Q: What is the target, and where does the antibody meet it?

A: It is a helix-turn-helix domain-containing protein from Micrococcaceae. The site combines helical surface, neighbouring loops and the C-terminal tail of the sequence used. All structures and binding outcomes here are computational predictions, and none has been tested experimentally.

Q: The target sequence is: MDKQDLPVITTQATVLEWLTPTEICHELQIPLQTFYQWRSRGVGPHAYRIGKHLRVSKADFEAWLVLRSDP

The starting antibody Fv is: VH: EVQLQQSGAELVRPGASVKLSCKASGYNFKNSASHWVKQTPVHGLEWIGAIDVKSGETVYNQKFKGKATLTADISSTTAYMELRSLTSEDSAVYFCISIYAEKRKDYWGQGTTLTVSS VL: DIVMTQSPSSLAVSAGEKVTLSCKSSQSLLIKVFSKNLFAWYQQKPGLSPTLLIYWGSTRYSGVPDRFTGSGSGTDFTLTITSVQAEDLAVYYCKQAFLTNTFGGGTKLEIK

How are residues named?

A: HC and LC mark the antibody's heavy and light chains, each numbered sequentially. Residues without a chain label belong to the target.

Q: What does LC V33D, in CDR-L1, do?

A: It scores far below the starting design. The valine packs against target E27, K58 and F61, with backbone hydrogen bonds to E27 and K58. With aspartate, no reliable pose emerges. Burying a negative charge near E27 and an aromatic ring is probably costly.

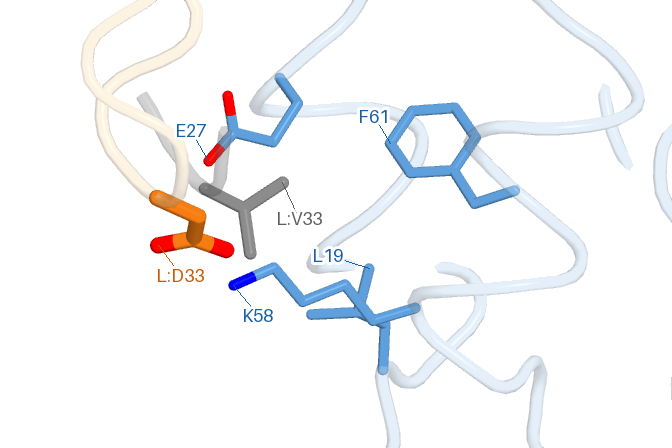
LC V33D is overlaid on the earlier pose near target L19, E27, K58 and F61, with the old side chain gray, the new one orange and target residues blue. Here and below, any dashes link polar atoms that lie close in one sampled model; the text counts only contacts that most of the models share.

Q: And LC F98Y, in CDR-L3?

A: Predicted binding is much weaker. Phenylalanine packs on target L28 and Q29. Tyrosine keeps the L28 contact and hydrogen-bonds to Q29 and the E27 backbone, but LC I31 loses E27, LC V33 loses F61, and LC L99 loses its backbone bond to R68. Accommodating the hydroxyl may displace its neighbours.

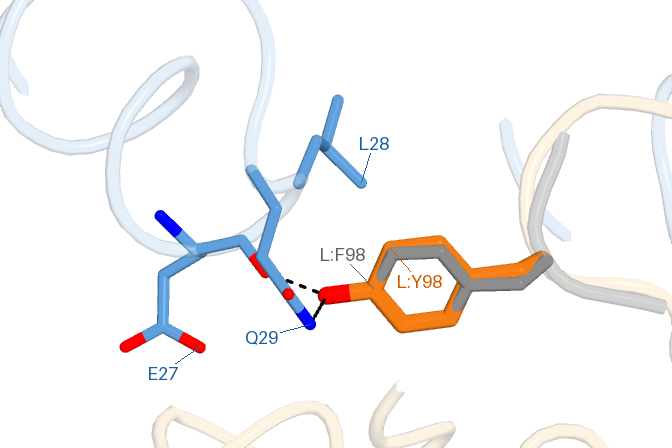
LC F98Y is shown with target E27, L28 and Q29.

Q: What about LC V33L/F98Y?

A: The pair is a large predicted loss. Leucine adds packing on target L19 but drops the backbone bond to K58, while tyrosine trades Q29 packing for bonds to the E27 and L28 backbone. Since LC F98Y fares poorly alone, leucine's own effect is unclear.

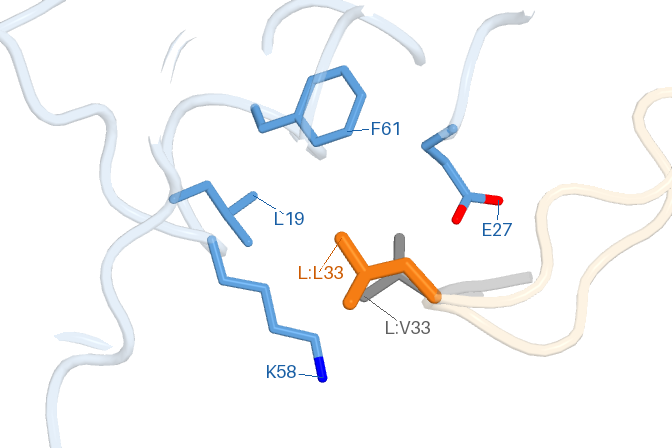
LC V33L is shown with target L19, E27, K58 and F61.

Q: How does HC S55D/D106L fare?

A: It scores above the start and becomes the best design so far. In CDR-H3, HC D106 sits near the like-charged target D70, whereas leucine packs on P71. In CDR-H2, HC S55 has no steady contact, and aspartate only grazes G42. Replacing repulsion with nonpolar packing is a plausible explanation, though neither swap appears alone.

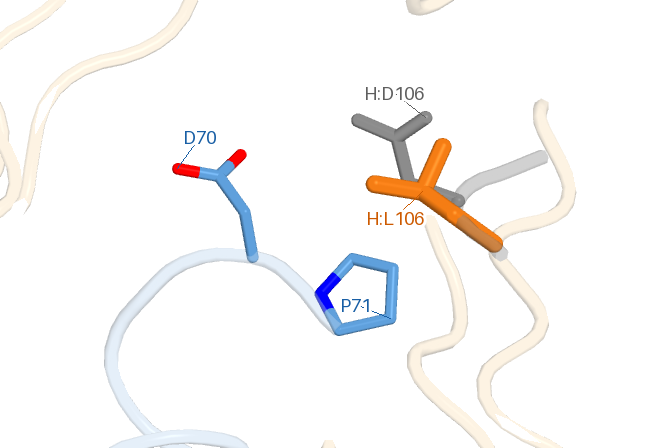
HC D106L is shown with target D70 and P71.

Q: What happens with LC I31V/L99F?

A: It scores far below the best design so far. The shorter valine nearly loses target E27. LC L99 packs on L28 and W64 and bonds to R68 through its backbone; phenylalanine keeps only W64 and reaches W38. LC S28 also loses its bond to Q29. Either size change could upset the fit.

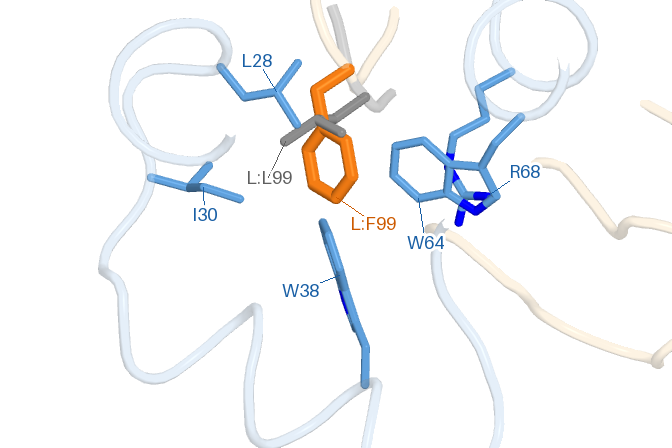
LC L99F is shown with target L28, I30, W38, W64 and R68.

Q: And HC I99R, in CDR-H3?

A: It is predicted to be deleterious. Arginine retains isoleucine's packing on target V66 and forms a salt bridge with D70, and LC K95 gains a bond to the P71 backbone. However, HC H35 loses R68 packing and HC E57 loses its bond to the G44 backbone. The new charge pair apparently does not repay the disturbance.

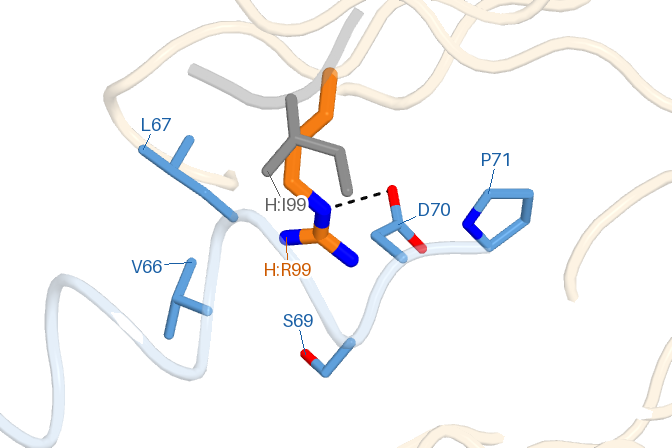
HC I99R is shown with target V66, L67, S69, D70 and P71.

Q: What of HC A33Y with LC L99H?

A: Predicted binding is weaker. In CDR-H1, tyrosine extends alanine's contact with target L67 to V66, but HC H35 loses L67 and R68, and HC E57 loses G44. Histidine replaces leucine's packing and R68 bond with a bond to the L28 backbone. Crowding by tyrosine or histidine's polarity could each contribute.

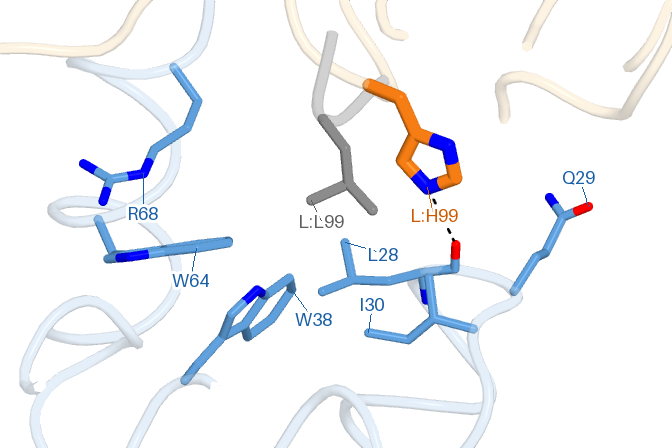
LC L99H is shown with target L28, Q29, I30, W38, W64 and R68.

Q: What does LC K32S do in CDR-L1?

A: It is predicted to be neutral and is not kept. Serine preserves the backbone bond to target E27 and adds another hydrogen bond to it. The backbone seems to matter more here than the side chain.

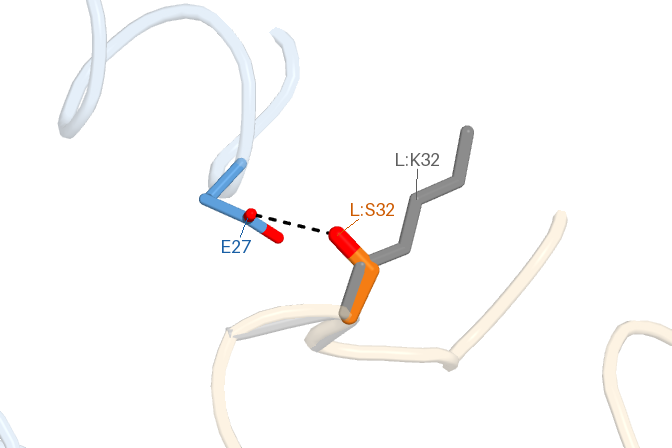
LC K32S is shown with target E27.

Q: And nearby LC S35G?

A: It scores level with the best design so far, which stays. Neither serine nor glycine steadily contacts the target, and the loop seems to tolerate the added flexibility.

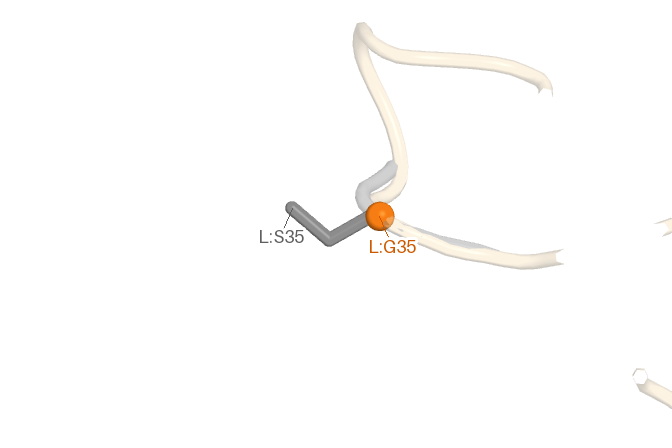
LC S35G is shown, with no target residue close enough to draw.

Q: How about HC D52E/L106W?

A: Together they give a predicted loss. In CDR-H2, glutamate packs on target L67, which aspartate only brushes. Tryptophan covers D70 as well as leucine's partner, P71. The added contacts do not explain the loss, though a carboxylate against leucine or an oversized ring could be unfavourable.

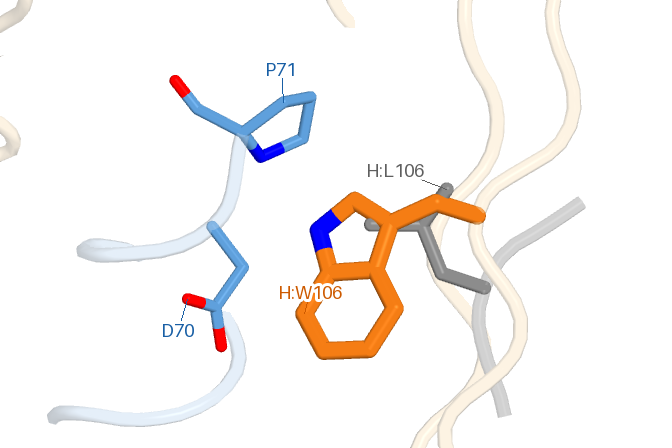
HC L106W is shown with target D70 and P71.

Q: What comes of HC D55E?

A: Predicted binding is about the same, so aspartate stays. Glutamate gives up the glancing contact with target G42, and HC E57 loses its G44 bond. Neither seems essential.

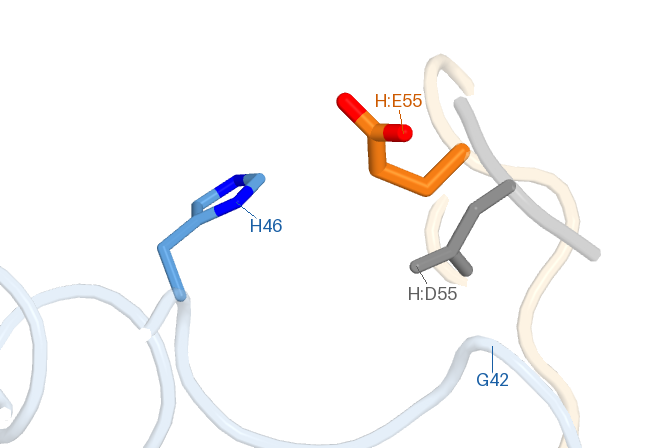
HC D55E is shown with target G42 and H46.

Q: And HC I99L with LC F98R?

A: This design scores below the best design so far. Leucine widens isoleucine's packing from target V66 to L67, D70 and P71. Arginine bonds to Q29 but abandons phenylalanine's packing on L28, while LC Q27 loses its Q29 bond and LC L99 its R68 bond. That echoes LC F98Y, but the two swaps cannot be separated.

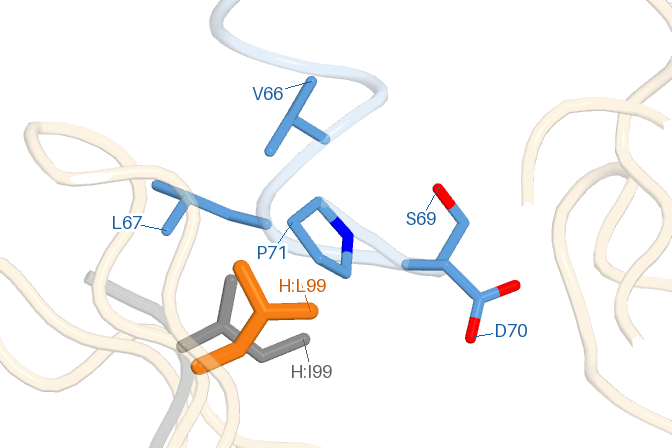
HC I99L is shown with target V66, L67, S69, D70 and P71.

Q: What does LC N37S, in CDR-L1, do?

A: It is a predicted gain and is carried forward. Neither asparagine nor serine steadily touches the target. Elsewhere, HC R104 gains packing on target P71, and LC W56 packs on L65 and bonds to the D70 backbone. The effect is presumably indirect, with the smaller side chain letting nearby loops settle.

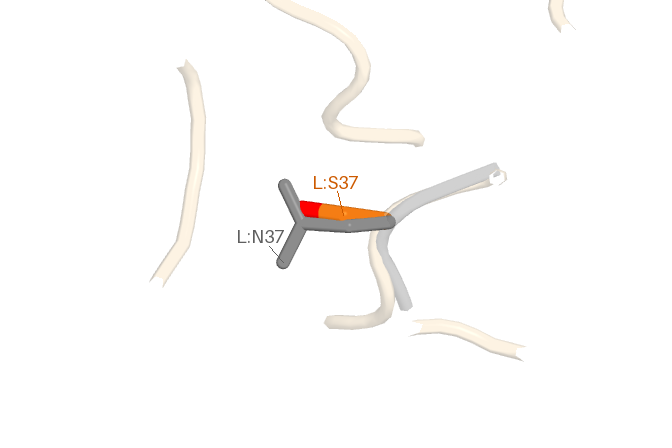
LC N37S is shown, with no target residue close enough to draw.

Q: What about LC F34R/Y55F?

A: Predicted binding is far weaker, and the pose becomes uncertain. LC F34, in CDR-L1, normally lies against target K58, F61, E62 and L65, and framework LC Y55 packs on P71. A charge on that largely nonpolar patch seems the likelier cause, but the missing tyrosine hydroxyl may also matter.

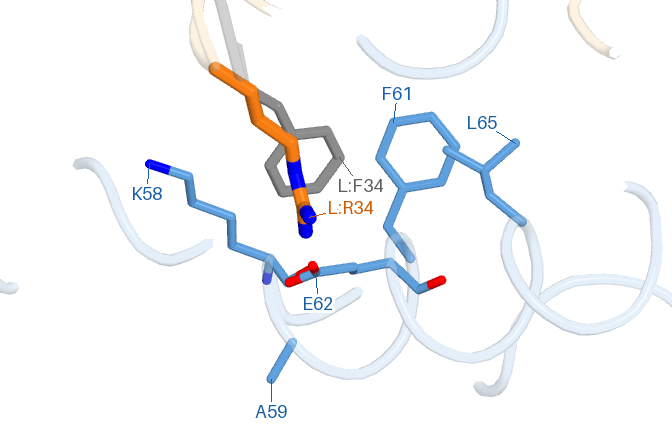
LC F34R is overlaid on the earlier pose near target K58, A59, F61, E62 and L65.

Q: And LC L99D?

A: The swap is predicted to be deleterious. Aspartate keeps none of leucine's contacts with target L28, W64 and R68. HC V59 also loses R68, and LC Q27 and LC S28 lose Q29. Taken with the phenylalanine and histidine designs, this suggests the spot needs both leucine's shape and its hydrophobicity.

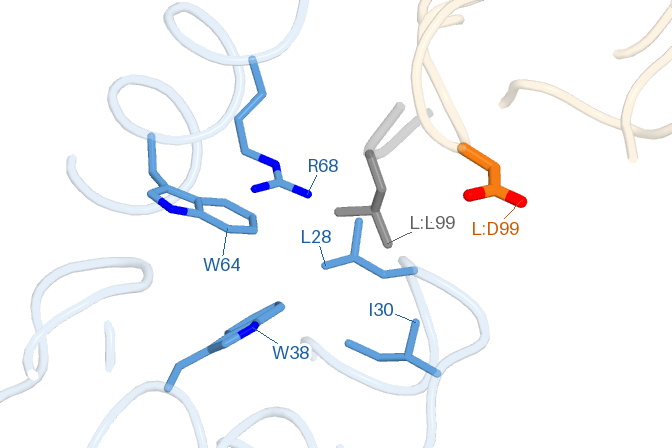
LC L99D is shown with target L28, I30, W38, W64 and R68.

Q: How does LC N101H, in CDR-L3, fare?

A: It scores about even and is not adopted. Histidine keeps asparagine's bond to the target R68 backbone and packs on S69. HC I99 gains L67 and LC W56 gains S69, while HC E57 loses W64, HC V59 loses R68 and LC K95 loses S69. These changes seem to cancel.

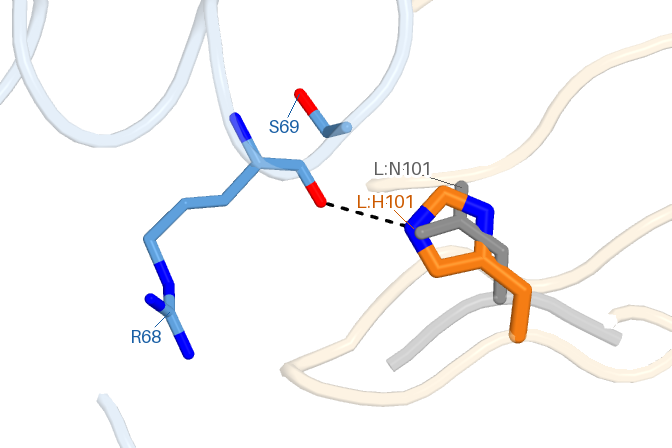
LC N101H is shown with target R68 and S69.

Q: Which design is best overall?

A: The one carrying HC S55D/D106L and LC N37S. It scores far above the start, with a confidently predicted interface.

Its sequence is: VH: EVQLQQSGAELVRPGASVKLSCKASGYNFKNSASHWVKQTPVHGLEWIGAIDVKDGETVYNQKFKGKATLTADISSTTAYMELRSLTSEDSAVYFCISIYAEKRKLYWGQGTTLTVSS VL: DIVMTQSPSSLAVSAGEKVTLSCKSSQSLLIKVFSKSLFAWYQQKPGLSPTLLIYWGSTRYSGVPDRFTGSGSGTDFTLTITSVQAEDLAVYYCKQAFLTNTFGGGTKLEIK

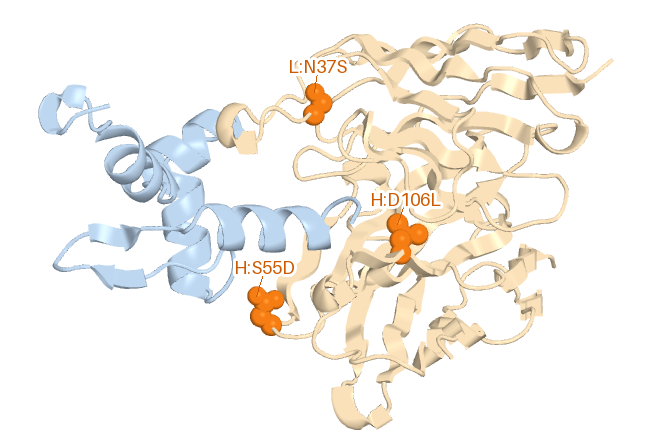
The final complex shows the target in pale blue, the binder in pale orange and side chains changed from the start as orange spheres.

Q: What does this target want from a binder?

A: The predictions favor nonpolar side chains of the right size on its helical surface: LC V33 and LC F34 against target K58 and F61, LC F98 against L28 and Q29, and LC L99 against L28 and W64. Toward the tail, they favor HC I99 on V66 and HC L106, rather than an acid, beside D70 and P71. A small serine is preferred at LC 37, away from direct contact.

Polar contacts frame this packing. The CDR-L1 backbone bonds to target E27, HC H35 and LC N101 bond to the backbone of L67 and R68, and salt bridges join HC E57 to R68, HC R104 to E62 and LC K95 to D70.

The predictions disfavor charges at the packing positions and a hydroxyl on LC F98. Extra bulk or a new hydrogen bond deserves caution whenever it costs neighbouring residues their contacts.